A phenylalanine at the end of a helix, with acidic side chains nearby, marks the site studied here on the ribonuclease VapC from Cyanobacteriota. The binder is a nanobody. Every structure and binding effect below is a prediction, and none is a laboratory result.

Target: MLVADTNVLIELFQPTANAEAVQAVWASDQDWHLPGLWIPEFRHILLKYLRSGAILLDEALAILADANAQFAHRTISVNTCECLAIAHRHGFSSYVAEFVLLARQLGCPLLTFDRKLLQLFPDVALKPGS

Starting nanobody: QVQLVESGGGLVQPRGSLRLSCAASGFTFSVYNISWYRQAPGKEREMVSTIRNFNGRTNYSDSVKGRFTISRDNAKNTVYLHMNSLKPEDTAVYYCNAPGGKDLPWGQGTQVTVSS

Predicted complex (target, then binder):
């Protein structure tokens, strides 16, 4: 069981050089959970691919449908007050706090490529392939 | 050595059929989205079809939709392009690649020639 950052989740659908490390985790553990923030973040990443011409609109809509089918029921709420408190304490956005707090609430790793999260939250943050 | 090898091309009559193969070695083919491309003489290389790693979803260019079928065999590290109802305008060198993924060199391609 783990929490996936959106920058890890996207590698299942739009593989980059990071895809092999992410796929190795997916092959060993498909019990991934996410805070509700993943939906608008994932959608925005797809919009960037659309704007660059890397994918077409019907392709992006199909990817979003596939991601929703796989992960919408894996979406878990976190305490909003605690998100604000941790974001204030560490000086980063409350969006990032949702991923960290969910991982702590579930007692499992947070898979992320975010270097700052890996440094600030070594108790939960884990880089794919490490 | 990372390698892509296209095969199965040839000379065919109009309305004929061919099956192209793309075999990969030196990397994990199954984690990437794989596309077939083609390049006719004097033209730019164009995407023909894509098969996605997640759930095997497929996409086709309008020029080949309904005539071509892409498929994947992950156990053999191979992607196929089944081409039916071939037309003279399908004459090209066909390539496979994983755009946006691993930085893969292009293969030599496989020539498809549909007689006029």

Numbering is sequential along each chain, not an antibody scheme. At the start, the nanobody's CDR1 and CDR2 loops surround the target's Phe13. Each mutant is compared with the parent, the best design so far.

## Mutant 1

Problem: What does R57Y+K102N, spanning CDR2 and CDR3, do?

Solution: It is predicted to be strongly deleterious. In the parent, Arg57 packs on the target's Ala62 and forms a salt bridge with Asp66, while Lys102 pairs with the target's Glu20. Both positive charges disappear, and the mutant cannot be placed reliably. Either edit could be responsible.

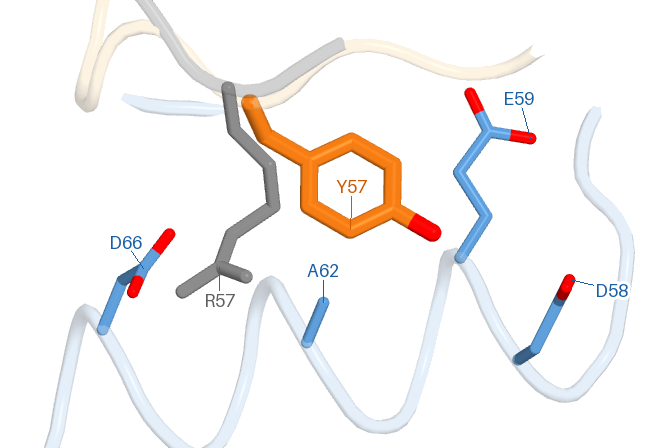
R57Y overlaid on the parent's pose near the target's Asp66, with the old side chain gray, the new one orange and target residues blue. These views use one predicted model apiece and draw its polar contacts as dashes; the description keeps to bonds found in a majority of the models.

## Mutant 2

Problem: How does T28V+N53P, in CDR1 and CDR2, compare?

Solution: It underperforms in silico, and its pose is uncertain. The parent's Thr28 only grazes the target's Glu20, whereas Asn53 hydrogen-bonds to the backbone of the target's Leu12. Proline cannot donate that bond and may constrain the loop, but the edits are not tested separately.

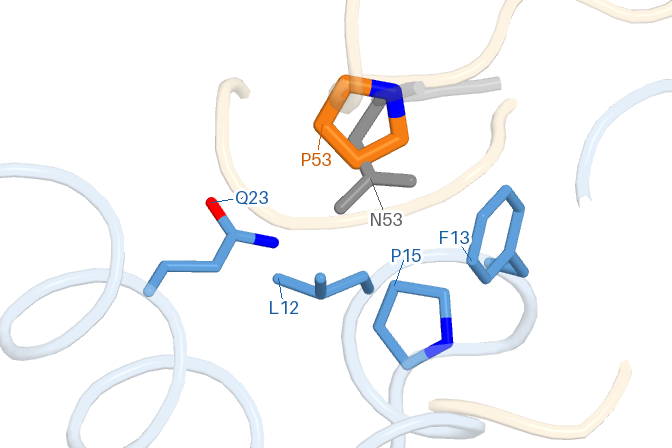
N53P near the target's Leu12 and Phe13.

## Mutant 3

Problem: What follows from N33W+F54Y, enlarging side chains in CDR1 and CDR2?

Solution: A strongly deleterious effect is predicted. The parent's Asn33 hydrogen-bonds to the backbone of the target's Phe13, and Phe54 lies against the target's Phe13, Asp66 and Gln70. No trustworthy pose remains. Tryptophan may crowd the backbone, or tyrosine's hydroxyl may fit poorly.

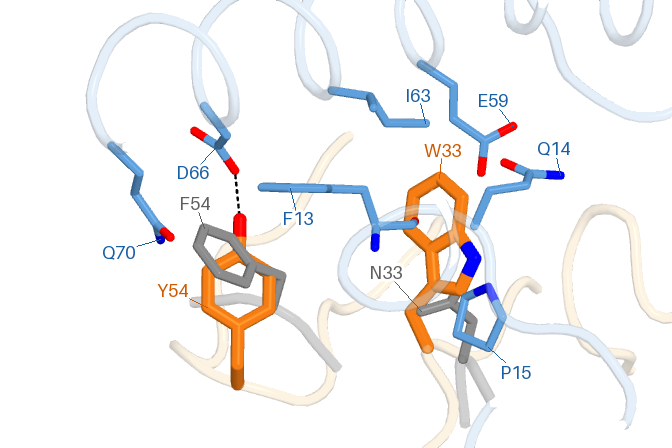
N33W+F54Y around the target's Phe13, Pro15 and Gln70.

## Mutant 4

Problem: How does R57Y fare alone?

Solution: It underperforms badly in silico. Even with the nanobody's Lys102 intact, no dependable pose emerges, so this edit suffices for a large setback. Tyrosine cannot reproduce arginine's salt bridge to the target's Asp66, a likely reason.

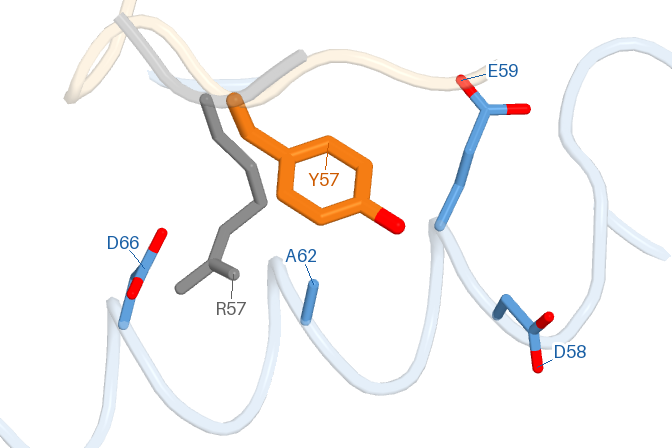
R57Y beside the target's Ala62 and Asp66.

## Mutant 5

Problem: What happens when N55G removes a CDR2 side chain?

Solution: The edit is predicted to be neutral. The nanobody's Asn55 loses its hydrogen bond to the target's Asp66, and the pose shifts. The nanobody's Arg52 now pairs with Asp66, giving up hydrogen bonds to the target's Phe13 and Gln14. Gains may balance losses, and the parent stays.

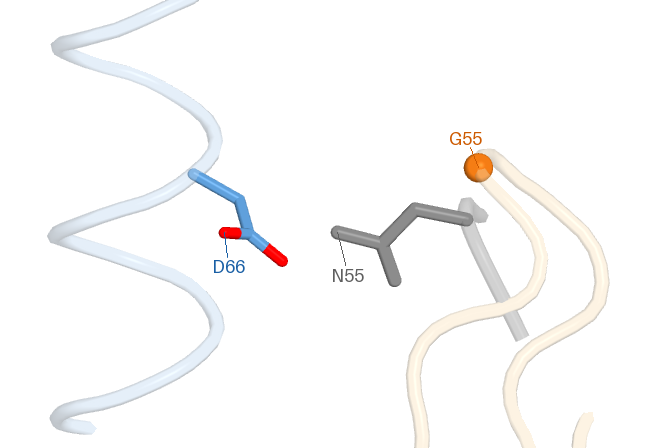
N55G beside the target's Asp66.

## Mutant 6

Problem: What is the effect of V31L+N33I in CDR1?

Solution: The pair falls far short in silico and has no reliable pose. The parent's Val31 rests against the target's Glu20 and Gln23, where leucine may be too long. Isoleucine also lacks the amide with which Asn33 reaches the target's Phe13 backbone.

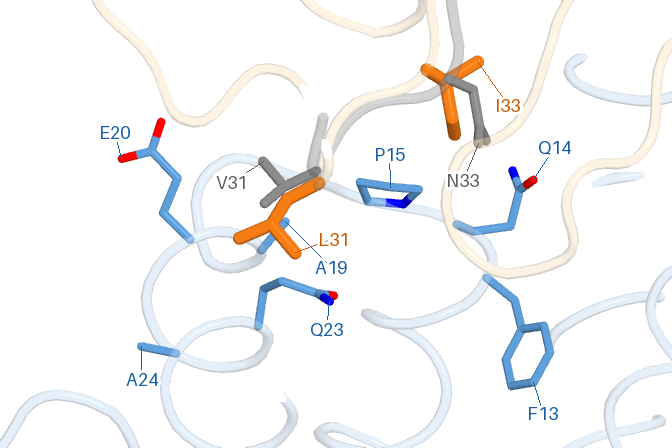
V31L+N33I overlaid on the parent's pose near the target's Phe13, Glu20 and Gln23.

## Mutant 7

Problem: What does N53D, adding negative charge to CDR2, change?

Solution: The predicted effect is neutral. The bond to the target's Leu12 backbone goes, and the new aspartate merely brushes the target's Gln23. The nanobody shifts: Val31's backbone bonds to Gln23, Ser35 bonds to the target's Glu59, and Tyr37 meets the target's Leu56. These may offset hydrogen bonds lost by the nanobody's Tyr32 and Arg52. The parent stays.

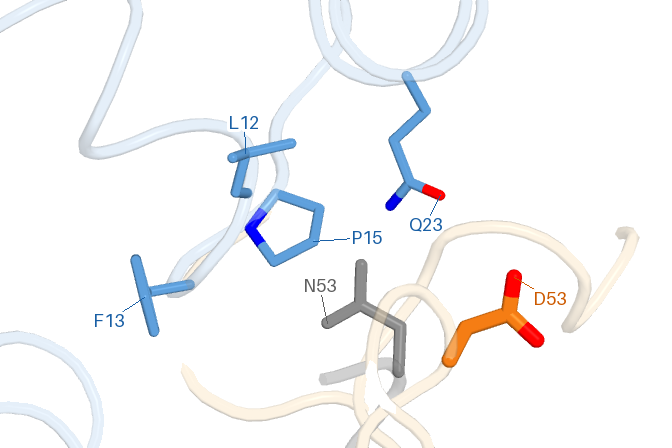
N53D near the target's Leu12 and Gln23.

## Mutant 8

Problem: How does N53G+D103G, placing glycines in CDR2 and CDR3, fare?

Solution: It outperforms in silico and becomes the parent. The nanobody's Gly53 loses the bond to the target's Leu12 and only skims Gln23, while position 103 has no lasting contact before or after. The pose shifts with the same gains and losses elsewhere as N53D, so those alone cannot explain the improvement. Added flexibility or reduced negative charge might help, but neither edit is isolated.

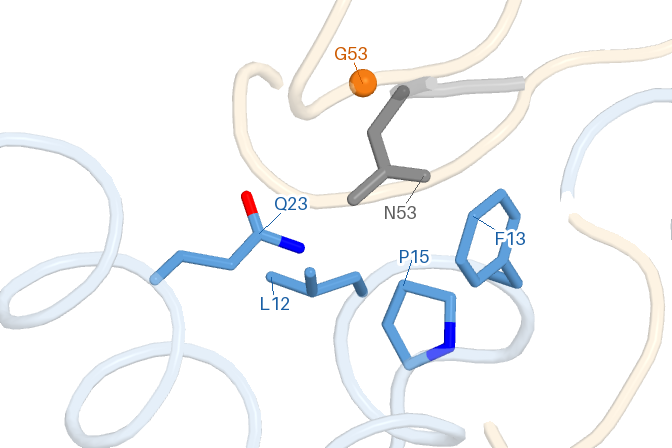
N53G near the target's Leu12 and Gln23.

## Mutant 9

Problem: What does shrinking a CDR1 side chain with F29V do?

Solution: The edit is predicted to be beneficial and is carried forward. Neither side chain contacts the target consistently. The nanobody's Asn33 gains packing on the target's Pro15, while its Val31 and Arg52 lose some against the target's Gln23 and Asp66, respectively. CDR1 may settle differently, though the contacts offer no clear explanation.

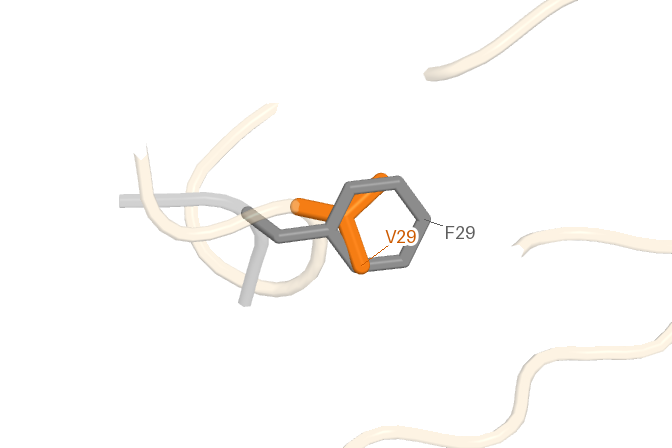
F29V, with no target residue close enough to draw.

## Mutant 10

Problem: What does N33I do alone on this parent?

Solution: It is predicted to be severely deleterious, leaving the pose undetermined. The parent's Asn33 bonds to the target's Phe13 backbone and packs against Pro15. Isoleucine is similar in size but branched and nonpolar. Together with the tryptophan-containing mutant, this suggests a need for a compact polar side chain.

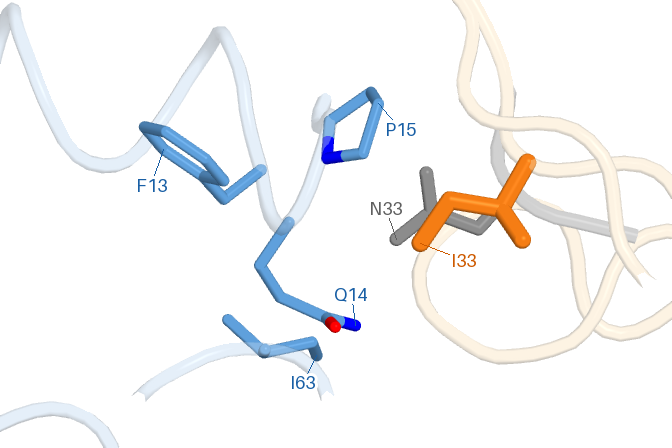
N33I beside the target's Phe13 and Pro15.

## Mutant 11

Problem: How does G100E, adding an acidic side chain to CDR3, compare?

Solution: In silico, it underperforms by a wide margin. The parent's Gly100 makes a backbone hydrogen bond with the target's Ala54, whereas glutamate instead packs on the target's Gln14 and Ile55. The nanobody's Ser35 and Tyr37 also lose their hold on the target's Glu59 and Leu56, respectively. Bulk or charge may disturb this edge of the interface.

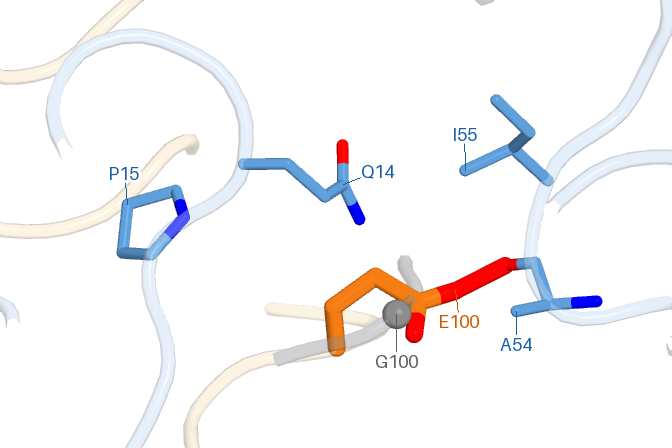
G100E among the target's Gln14, Ala54 and Ile55.

## Mutant 12

Problem: What follows from R52D, a charge reversal in CDR2?

Solution: The prediction is strongly deleterious, with no credible pose. The parent's Arg52 lies along the target's Phe13 and Ile63 and forms a salt bridge with Asp66. Aspartate is probably too short for that packing and would tend to repel Asp66.

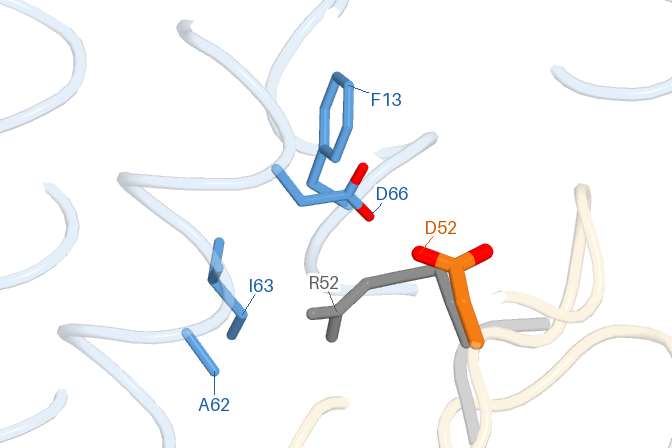
R52D overlaid on the parent's pose near the target's Phe13, Ile63 and Asp66.

## Mutant 13

Problem: How does an aromatic side chain, R52Y, fare there?

Solution: It underperforms heavily in silico. Tyrosine still packs on the target's Phe13 and hydrogen-bonds to Asp66, but the salt bridge and Ile63 contact vanish. The nanobody's Ser35 also releases the target's Glu59. Both replacements suggest that arginine's reach and positive charge matter together.

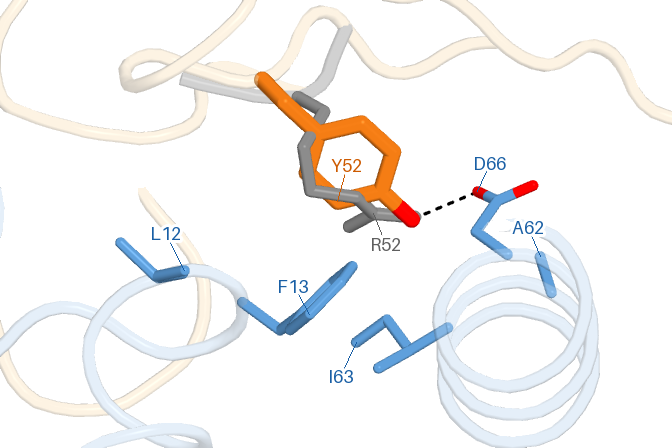
R52Y beside the target's Phe13, Ile63 and Asp66.

## Mutant 14

Problem: What is the effect of Y32I in CDR1?

Solution: The edit is predicted to be highly deleterious, and the mutant's placement is unreliable. The parent's Tyr32 packs on the target's Pro15. Aromatic faces suit proline rings, and branched isoleucine probably cannot supply the same surface.

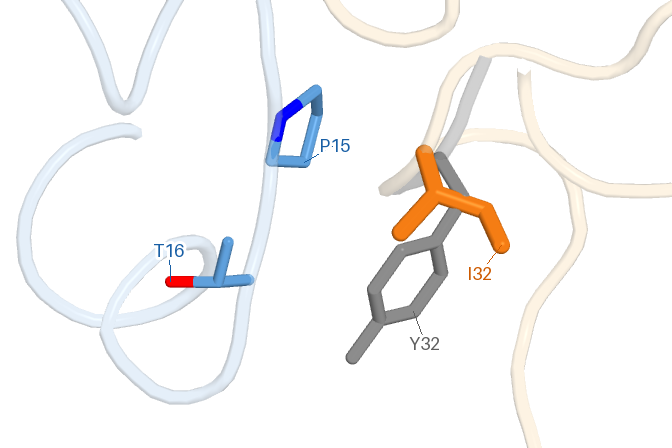
Y32I overlaid on the parent's pose near the target's Pro15 and Thr16.

## Mutant 15

Problem: What happens when G101V adds a branched side chain to CDR3?

Solution: This mutant outperforms in silico and becomes the parent. Glycine only grazes the target's Gln14, Pro15 and Thr16, and valine makes no persistent contact. The nanobody's Pro99 trades packing on the target's Glu59 for Ile55, while its Gly100 loses the bond to the target's Ala54. Valine may help indirectly by reshaping the loop.

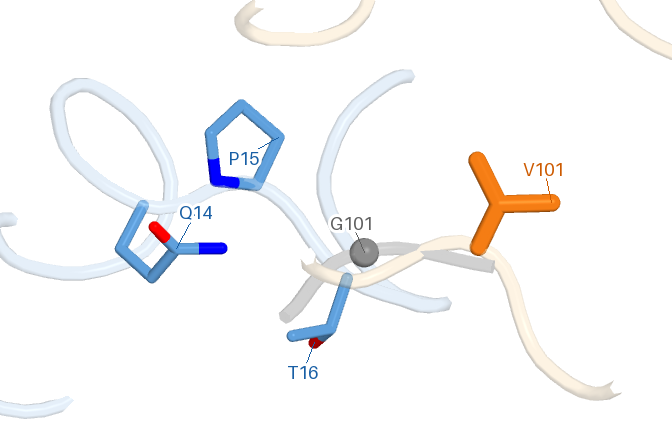
G101V near the target's Gln14, Pro15 and Thr16.

## Mutant 16

Problem: How does V31L+N33W, enlarging CDR1 side chains, compare?

Solution: A large deleterious effect is predicted, with no dependable pose. The parent's Val31 packs on the target's Glu20 and bonds through its backbone to Gln23, while Asn33 bonds to the target's Phe13 backbone. Crowding is plausible, and every mutant replacing Asn33 fares poorly, but neither of these edits is tested alone.

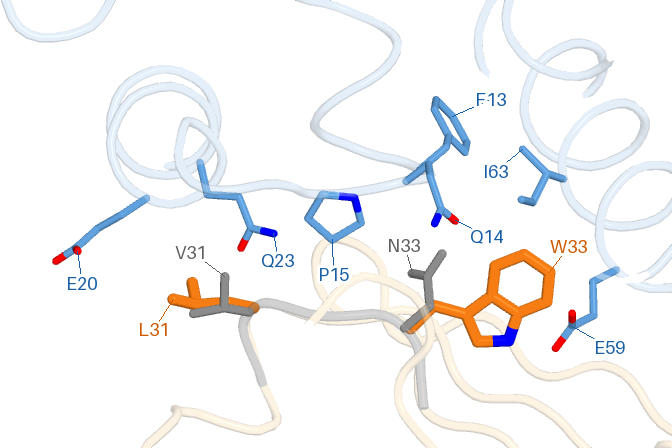
V31L+N33W near the target's Phe13, Glu20 and Gln23.

## What the predictions favor

The best design is mutant 15, F29V+N53G+G101V+D103G. It far outperforms the start in silico and has a confidently modelled interface.

Final nanobody: QVQLVESGGGLVQPRGSLRLSCAASGFTVSVYNISWYRQAPGKEREMVSTIRGFNGRTNYSDSVKGRFTISRDNAKNTVYLHMNSLKPEDTAVYYCNAPGVKGLPWGQGTQVTVSS

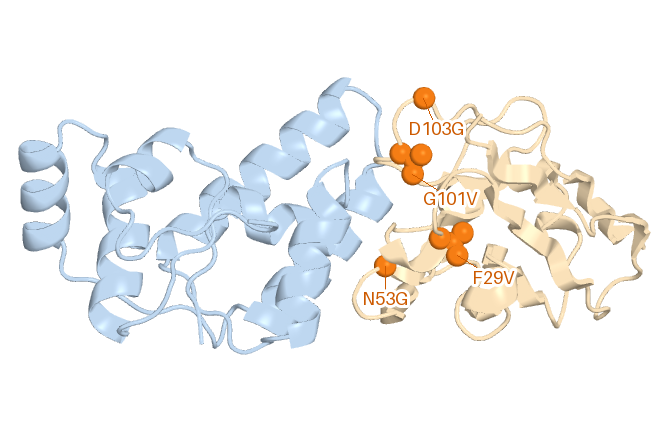
The final complex, with the target pale blue, the nanobody pale orange and side chains differing from the start as orange spheres.

The predictions favor arginines at nanobody positions 52 and 57, both paired with the target's Asp66. Around the target's Phe13 and Pro15, they favor the nanobody's compact, polar Asn33 and aromatic Tyr32. Its Phe54 covers the target's Leu12, Phe13, Gln23, Trp26 and Gln70, and its Val31 meets Glu20 and Gln23, although neither is edited alone. The nanobody's Ser35 and Tyr37 offer hydroxyls to the target's Glu59.

The retained edits make little direct contact, suggesting that loop shape also matters, with valines at nanobody positions 29 and 101 and the jointly introduced glycines at 53 and 103. The predictions argue against removing either arginine, placing bulky or nonpolar residues at 33, replacing the ring at 32 with isoleucine, or putting glutamate at 100.